# Editing a minibinder against a Fis-like DNA-binding protein

The starting design is a helical, 87-residue minibinder that rests its third and fourth helices against a putative Fis-like DNA-binding protein from Xanthomonadaceae.

Target: MQQNPPSRANDSGRSSSPRPPLREHVAQSVRRYLRDLNGVEANDVYEIVLREMEIPLFVEVLNHCEGNQSRAAALLGIHRATLRKKLKDYGLV

Starting binder: SKIEKLVNIGKKKVPSVSRKDMKKGVYTLIERYKEMKKLRGDKSLSKKEIKRRQVIIRKKYDKKLLKFGISPLDAPELYNIVKKELQ

Co-folded model of the target and the binder:
């Protein structure tokens, strides 16, 4: 006869909620990255993380806006020229 | 084989990347290891210049890994696995 208590308290190192907050996912990914550098220098962590976040953000917002960059920029709360430059730099256009 | 072992480990760490693309990633990281080893063996370079070139090499290979859907955020962990196997 075995009782099965909830195991959520024992899942240290991973989220027990079905959908962890984005901020926790970012923190976990960055912590792992920094831990695994093993003395290799990095001077671009900001750019690495920004790219990882901005590309899926822009793809999803553009899909929602059916490719309309002016609508996408308005929804994002940034200037259209700013969005256009980022899309070009990421090769999304 | 060493390649299949590395691919299996890489697939465990980054399941979203296909086995085919992980294999390309493993070969890419092996090439990084060879280039880093050649750089560290260059007696004509100062420690500061070696470190500067290591950053350039890391960035070059991060871009190659992106072509296979492998994030730079995962590259250090995968590289450490490859490096351990080749040492």
């Amino acid at each position: 006869m075995q009782q099965n208590p909830p195991s959520r308290a024992n899942d240290s190192g991973r989220s027990s909620s079905p959908r962890p907050p984005l901020r926790e996912h970012v923190a976990q990914s960055v912590r792992r990255y920094l831990r695994d550098l093993n003395g290799v220098e990095a001077n671009d962590v900001y750019e690495i993380v920004l790219r990882e976040m901005e590309i899926p953000l822009f793809v999803e917002v553009l899909n929602h806006c059916e490719g309309n960059q002016s609508r996408a920029a308005a929804l994002l709360g940034i200037h259209r020229a700013t969005l256009r430059k980022k899309l070009k730099d990421y090769g999304l256009v | 084989s060493k390649i299949e072992k590395l691919v299996n480990i890489g697939k465990k760490k980054v399941p979203s990347v296909s086995r085919k693309d992980m294999k390309k990633g493993v070969y890419t990281l092996i090439e990084r290891y060879k280039e880093m080893k050649k750089l560290r063996g260059d007696k004509s370079l100062s420690k500061k210049e070696i470190k500067r070139r290591q950053v350039i090499i890391r960035k070059k290979y991060d871009k190659k890994l992106l072509k296979f859907g492998i994030s730079p955020l995962d590259a250090p962990e995968l590289y450490n696995i490859v490096k351990k196997e080749l040492q």

Binder helix 3 follows an acidic target loop from Glu41 to Asp44. Helix 4 covers a hydrophobic patch formed by target Tyr33, Leu37 and Ile48, with Arg32, Asp36 and Glu52 at its rim. All complexes here are models, and the binding outcomes are predicted from them, not measured. Each variant is built on the current lead, initially this design.

## R32I and E77N

Binder Arg32 grazes target Val40, while binder Glu77 forms a salt bridge with the target's own Arg32 and lies against its Asp36. With both replaced, computed binding goes down. The variant has no reliable placement, so neither edit can be singled out.

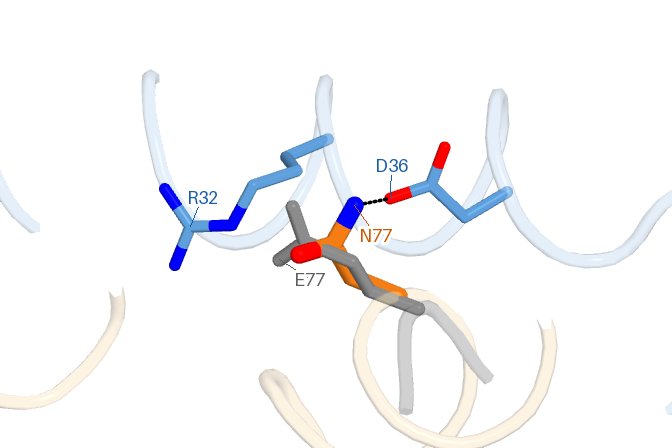
The E77N site with target Arg32 and Asp36, showing the old side chain in gray, the new in orange and target residues in blue. The close-ups each come from a single predicted structure, whose polar contacts are dashed; the text counts only contacts that most of the models share.

## S71V

Binder Ser71, in the loop before helix 4, hydrogen-bonds to target Glu52. Valine leaves computed binding about level and is not kept. It packs against Glu52 instead, which suggests the hydrogen bond is dispensable.

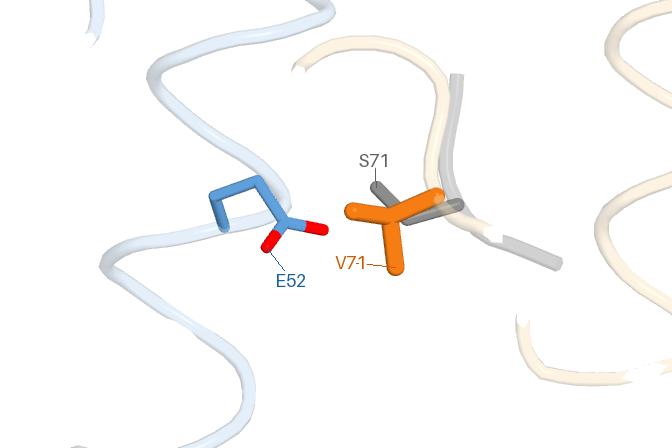
S71V beside target Glu52.

## P76S

Binder Pro76 nestles against target Tyr33, Asp36 and Leu37. The serine variant is inferior by the score. Ser76 reaches only Tyr33, and binder Arg58 and Ser71 lose hydrogen bonds. The proline ring probably supplies a nonpolar fit, and perhaps a rigidity, that serine lacks.

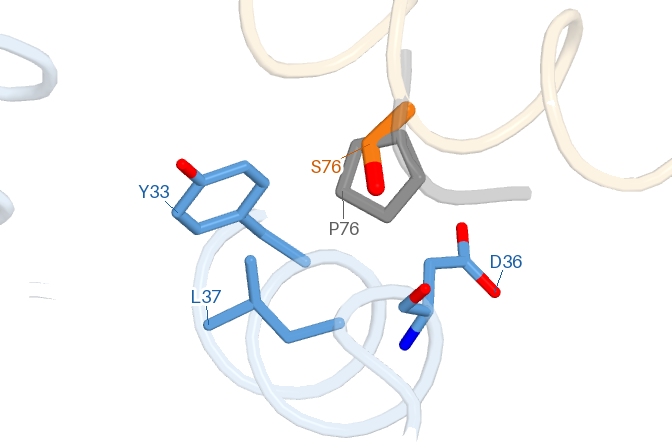
P76S with target Tyr33, Asp36 and Leu37.

## I56K, L66S and L73F

Binder Ile56 has no consistent partner, Leu66 leans on target Arg51, and Leu73 sits among target Tyr33, Ile48 and Glu52. The variant scores about the same, so the current lead stands. Phe73 adds target Ser29 and Val49, while Ser66 lets go of Arg51 and Lys56 stays unengaged. A gain and a loss may be cancelling.

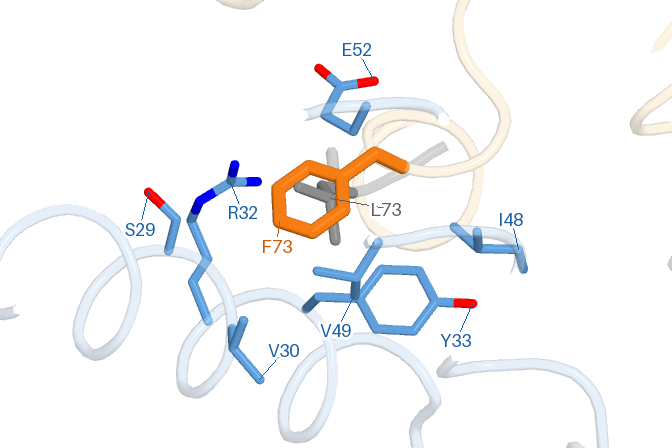
L73F among target Ser29, Tyr33, Ile48, Val49 and Glu52.

## S71W, P76R and N80Y

Bulky residues replace binder Ser71, which bonds to target Glu52, Pro76 on the hydrophobic patch, and Asn80, which bonds to the backbone of target Asp36. Computed binding goes down sharply, and the docking becomes uncertain. Crowding is plausible, but there are no dependable contacts to confirm it.

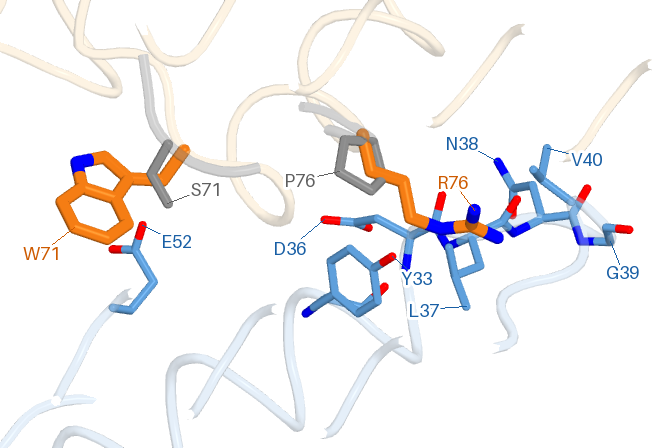
P76R and S71W laid onto the current lead's pose, near target Tyr33, Asp36, Leu37 and Glu52.

## K51S, V55E and K59T

Binder Lys51 and Val55 touch target Glu41, while Lys59 hydrogen-bonds to target Asn43 and lies against Asp44. This combination is inferior by the score, with no trustworthy binding geometry. Removing two positive charges and adding a negative one probably suits the acidic loop poorly.

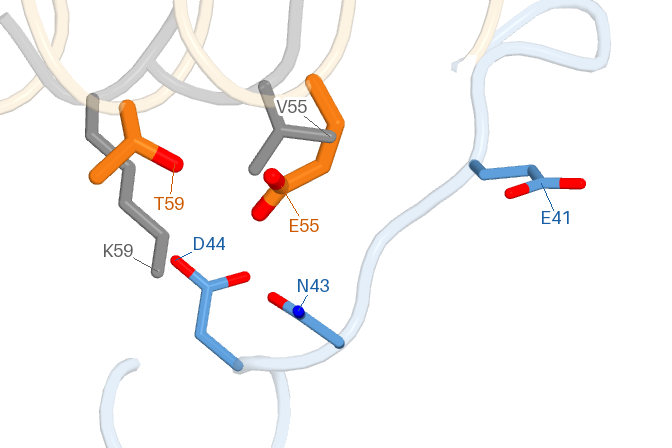
V55E and K59T opposite target Glu41, Asn43 and Asp44.

## K51N and V55Q

Neutral amides replace binder Lys51 and Val55, both resting on target Glu41. Computed binding is essentially unchanged, and the edits are not carried forward. Gln55 maintains the packing while Asn51 only brushes Glu41, so this edge seems tolerant of uncharged polar residues.

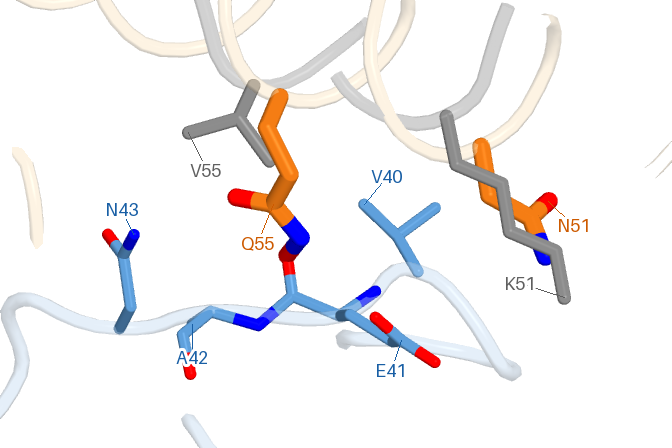
V55Q and K51N along target Val40 to Asn43.

## L73M and N80E

Binder Leu73 occupies the hydrophobic patch, and Asn80 bonds to the backbone of target Asp36. Changing both sends computed binding down. Met73 reaches further, adding target Ser29, Val30, Val49 and a backbone hydrogen bond to target Arg32, but Glu80 loses the bond to Asp36. Glutamate is the likelier culprit, since it cannot donate that bond and brings like charge toward Asp36, though the edits are not separated.

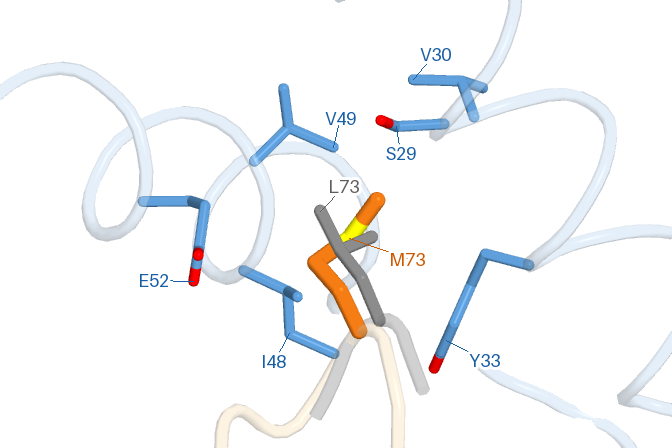
L73M amid target Ser29, Val30, Tyr33, Ile48, Val49 and Glu52.

## R58P, L66M and E77D

Binder Arg58 pairs with target Asp44 and bonds to the Glu41 backbone, Leu66 meets target Arg51, and Glu77 pairs with target Arg32. The variant is far inferior by the score and cannot be placed with confidence. Proline is the natural suspect, as it removes a charge and would likely distort helix 3, but the other edits may contribute.

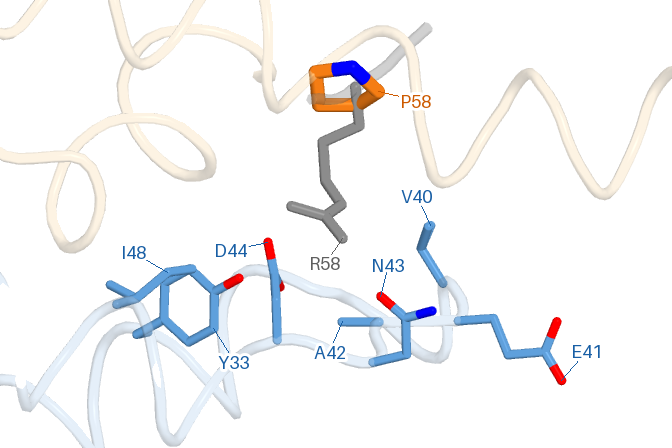
R58P with target Tyr33, Ile48 and the loop from Val40 to Asp44.

## K20E and V55S

Binder Lys20, on helix 2, makes no lasting contact, and Val55 touches target Glu41. The score holds roughly steady, and neither edit is kept. Glu20 finds no partner either, and Ser55 skims target Glu41 and Asn43. Close packing at binder position 55 appears to matter little.

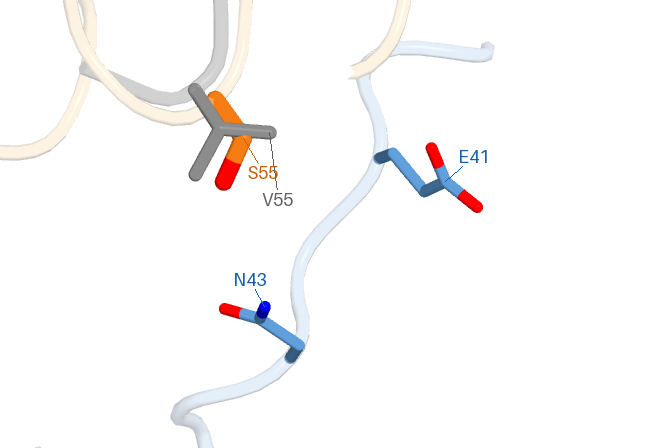
V55S near target Glu41 and Asn43.

## K59R, S71R and N80H

Binder Lys59, Ser71 and Asn80 hydrogen-bond to target Asn43, Glu52 and the Asp36 backbone, respectively. Computed binding goes down when all three are swapped. The larger side chains may not fit these polar sites, but the modelled complex is too uncertain to say.

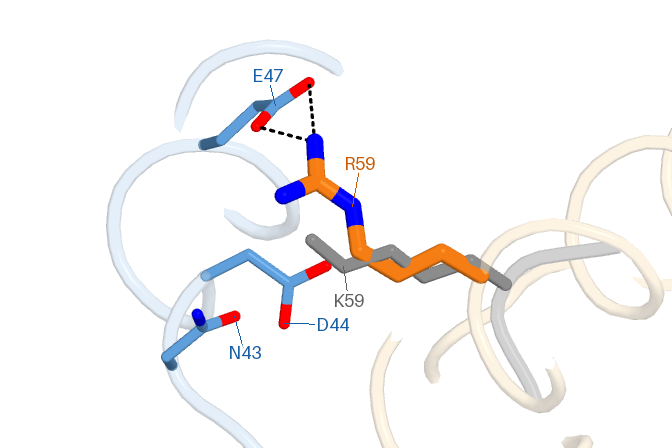
K59R with target Asn43, Asp44 and Glu47.

## L73F

Binder Leu73, against target Tyr33, Ile48 and Glu52, now becomes phenylalanine on its own. The variant is superior by the score and becomes the current lead.

The ring keeps those partners and adds target Ser29 and Val49. Fuller coverage of the patch apparently outweighs losses elsewhere, including binder Asp74's salt bridge to target Arg32 and binder Arg58's bond to the target Glu41 backbone. It also implies that I56K, L66S or both offset this benefit earlier.

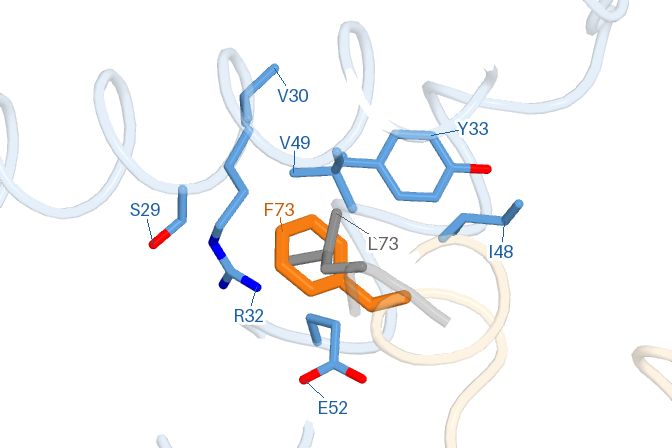
L73F with target Ser29, Arg32, Tyr33, Ile48, Val49 and Glu52.

## R58F and L66Q

In the current lead, binder Arg58 still pairs with target Asp44, and Leu66 rests on target Arg51. Replacing them takes computed binding down. Phe58 settles against target Val40 without a salt bridge, and Gln66 hardly reaches Arg51. Either loss could account for the decline.

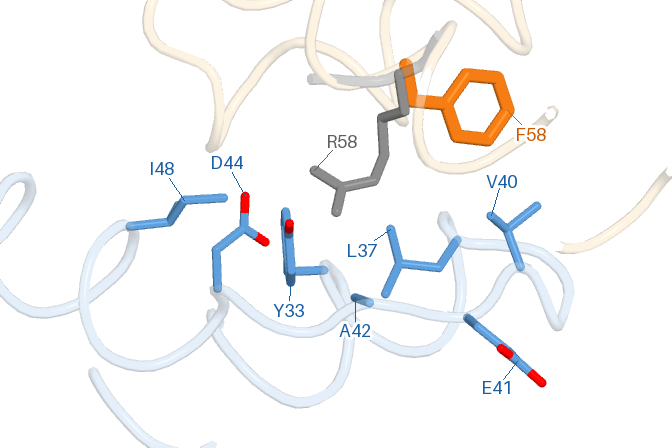
R58F near target Tyr33, Leu37, Val40 and Asp44.

## L66I and E77R

Binder Leu66 contacts target Arg51, and Glu77 now sits near the like charge of target Asp36 without its original salt bridge. Computed binding goes up, and both edits join L73F in the current lead.

Ile66 preserves the Arg51 contact. Arg77 packs against Asp36, although it also approaches the positive target Arg32. Elsewhere, binder Lys51 gains packing with target Glu41, and binder Asn80 loses a hydrogen bond to target Asn38. Relief of repulsion at Asp36 is a reasonable explanation, but isoleucine may share the credit.

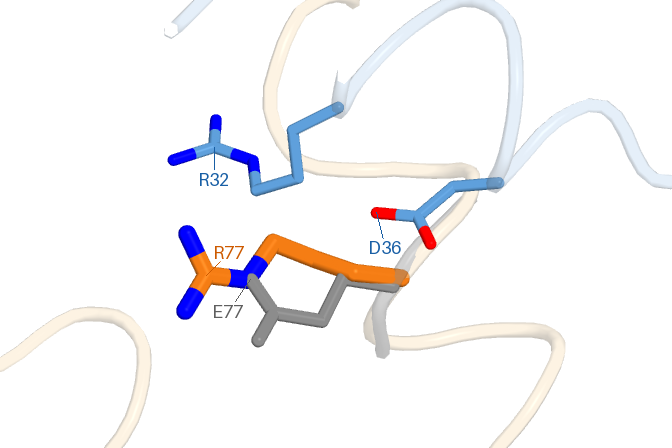
E77R with target Arg32 and Asp36.

## G10L, D42N and R58K

Binder Gly10 in helix 1 and Asp42 in a loop have no stable contact with the target, while Arg58 pairs with target Asp44. The result is superior by the score, so all three edits enter the current lead.

Lys58 retains the salt bridge, hydrogen-bonds to target Tyr33 and touches target Leu37, linking the acidic loop to the hydrophobic patch. That is the most visible explanation, though Leu10 might stabilize its helix and Asn42 removes a negative charge from a binder facing an acidic surface.

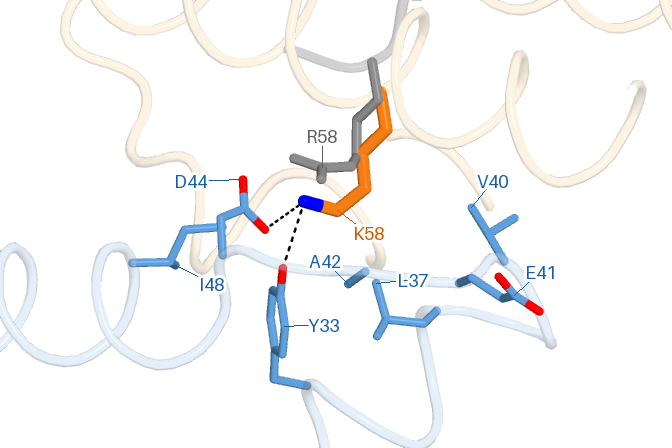
R58K among target Tyr33, Leu37, Val40 and Asp44.

## F73L

Binder Phe73, spanning target Ser29, Tyr33, Ile48, Val49 and Glu52, reverts to leucine. Computed binding goes down steeply, and phenylalanine stays. Leu73 gives up Ser29 and Val49, and the restored salt bridge from binder Asp74 to target Arg32 does not compensate. The drop exceeds the earlier gain, hinting that the edited interface depends more heavily on the ring.

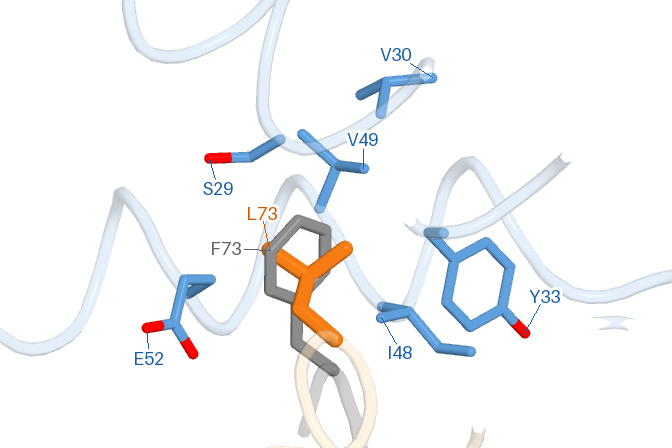
F73L with target Ser29, Val30, Tyr33, Ile48, Val49 and Glu52.

## The final design and what the target wants

The best design carries G10L, D42N, R58K, L66I, L73F and E77R. It is far superior to the start by the score, and its interface is predicted with confidence.

Final binder: SKIEKLVNILKKKVPSVSRKDMKKGVYTLIERYKEMKKLRGNKSLSKKEIKRRQVIIKKKYDKKLIKFGISPFDAPRLYNIVKKELQ

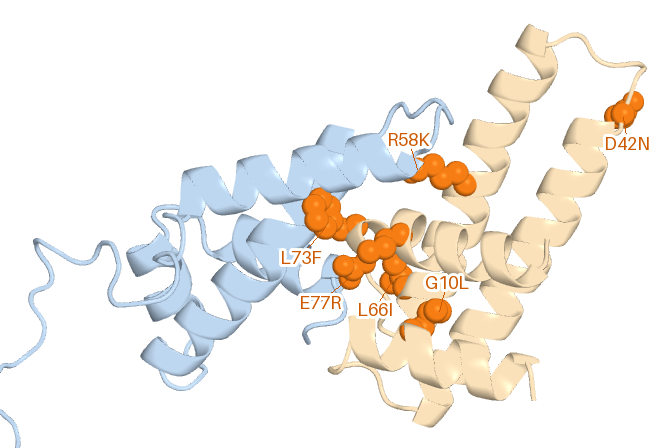
The final complex, with the target pale blue, the binder pale orange and side chains that differ from the start as orange spheres.

The predictions most clearly favor phenylalanine at binder position 73 and proline at 76, both supported by single edits. Together with binder Pro72, they cover target Tyr33, Leu37, Ile48 and Val49.

The other preferences come mostly from combined edits and are less certain. They point to lysines at binder positions 58 and 59 facing the acidic loop, a branched hydrophobic residue at 66 against target Arg51, and asparagine at 80 to bond with the target backbone. Arginine at binder position 77 accompanies a predicted gain, though it has no steady contact in the final model. Binder positions 51, 55 and 71 tolerate modest neutral replacements.

The predictions argue against shrinking the binder's side chain at 73 or putting serine at 76. More tentatively, they disfavor proline or an aromatic ring at 58, polar residues at 66, acids at 55 or 80, and bulky residues introduced together at 71, 76 and 80.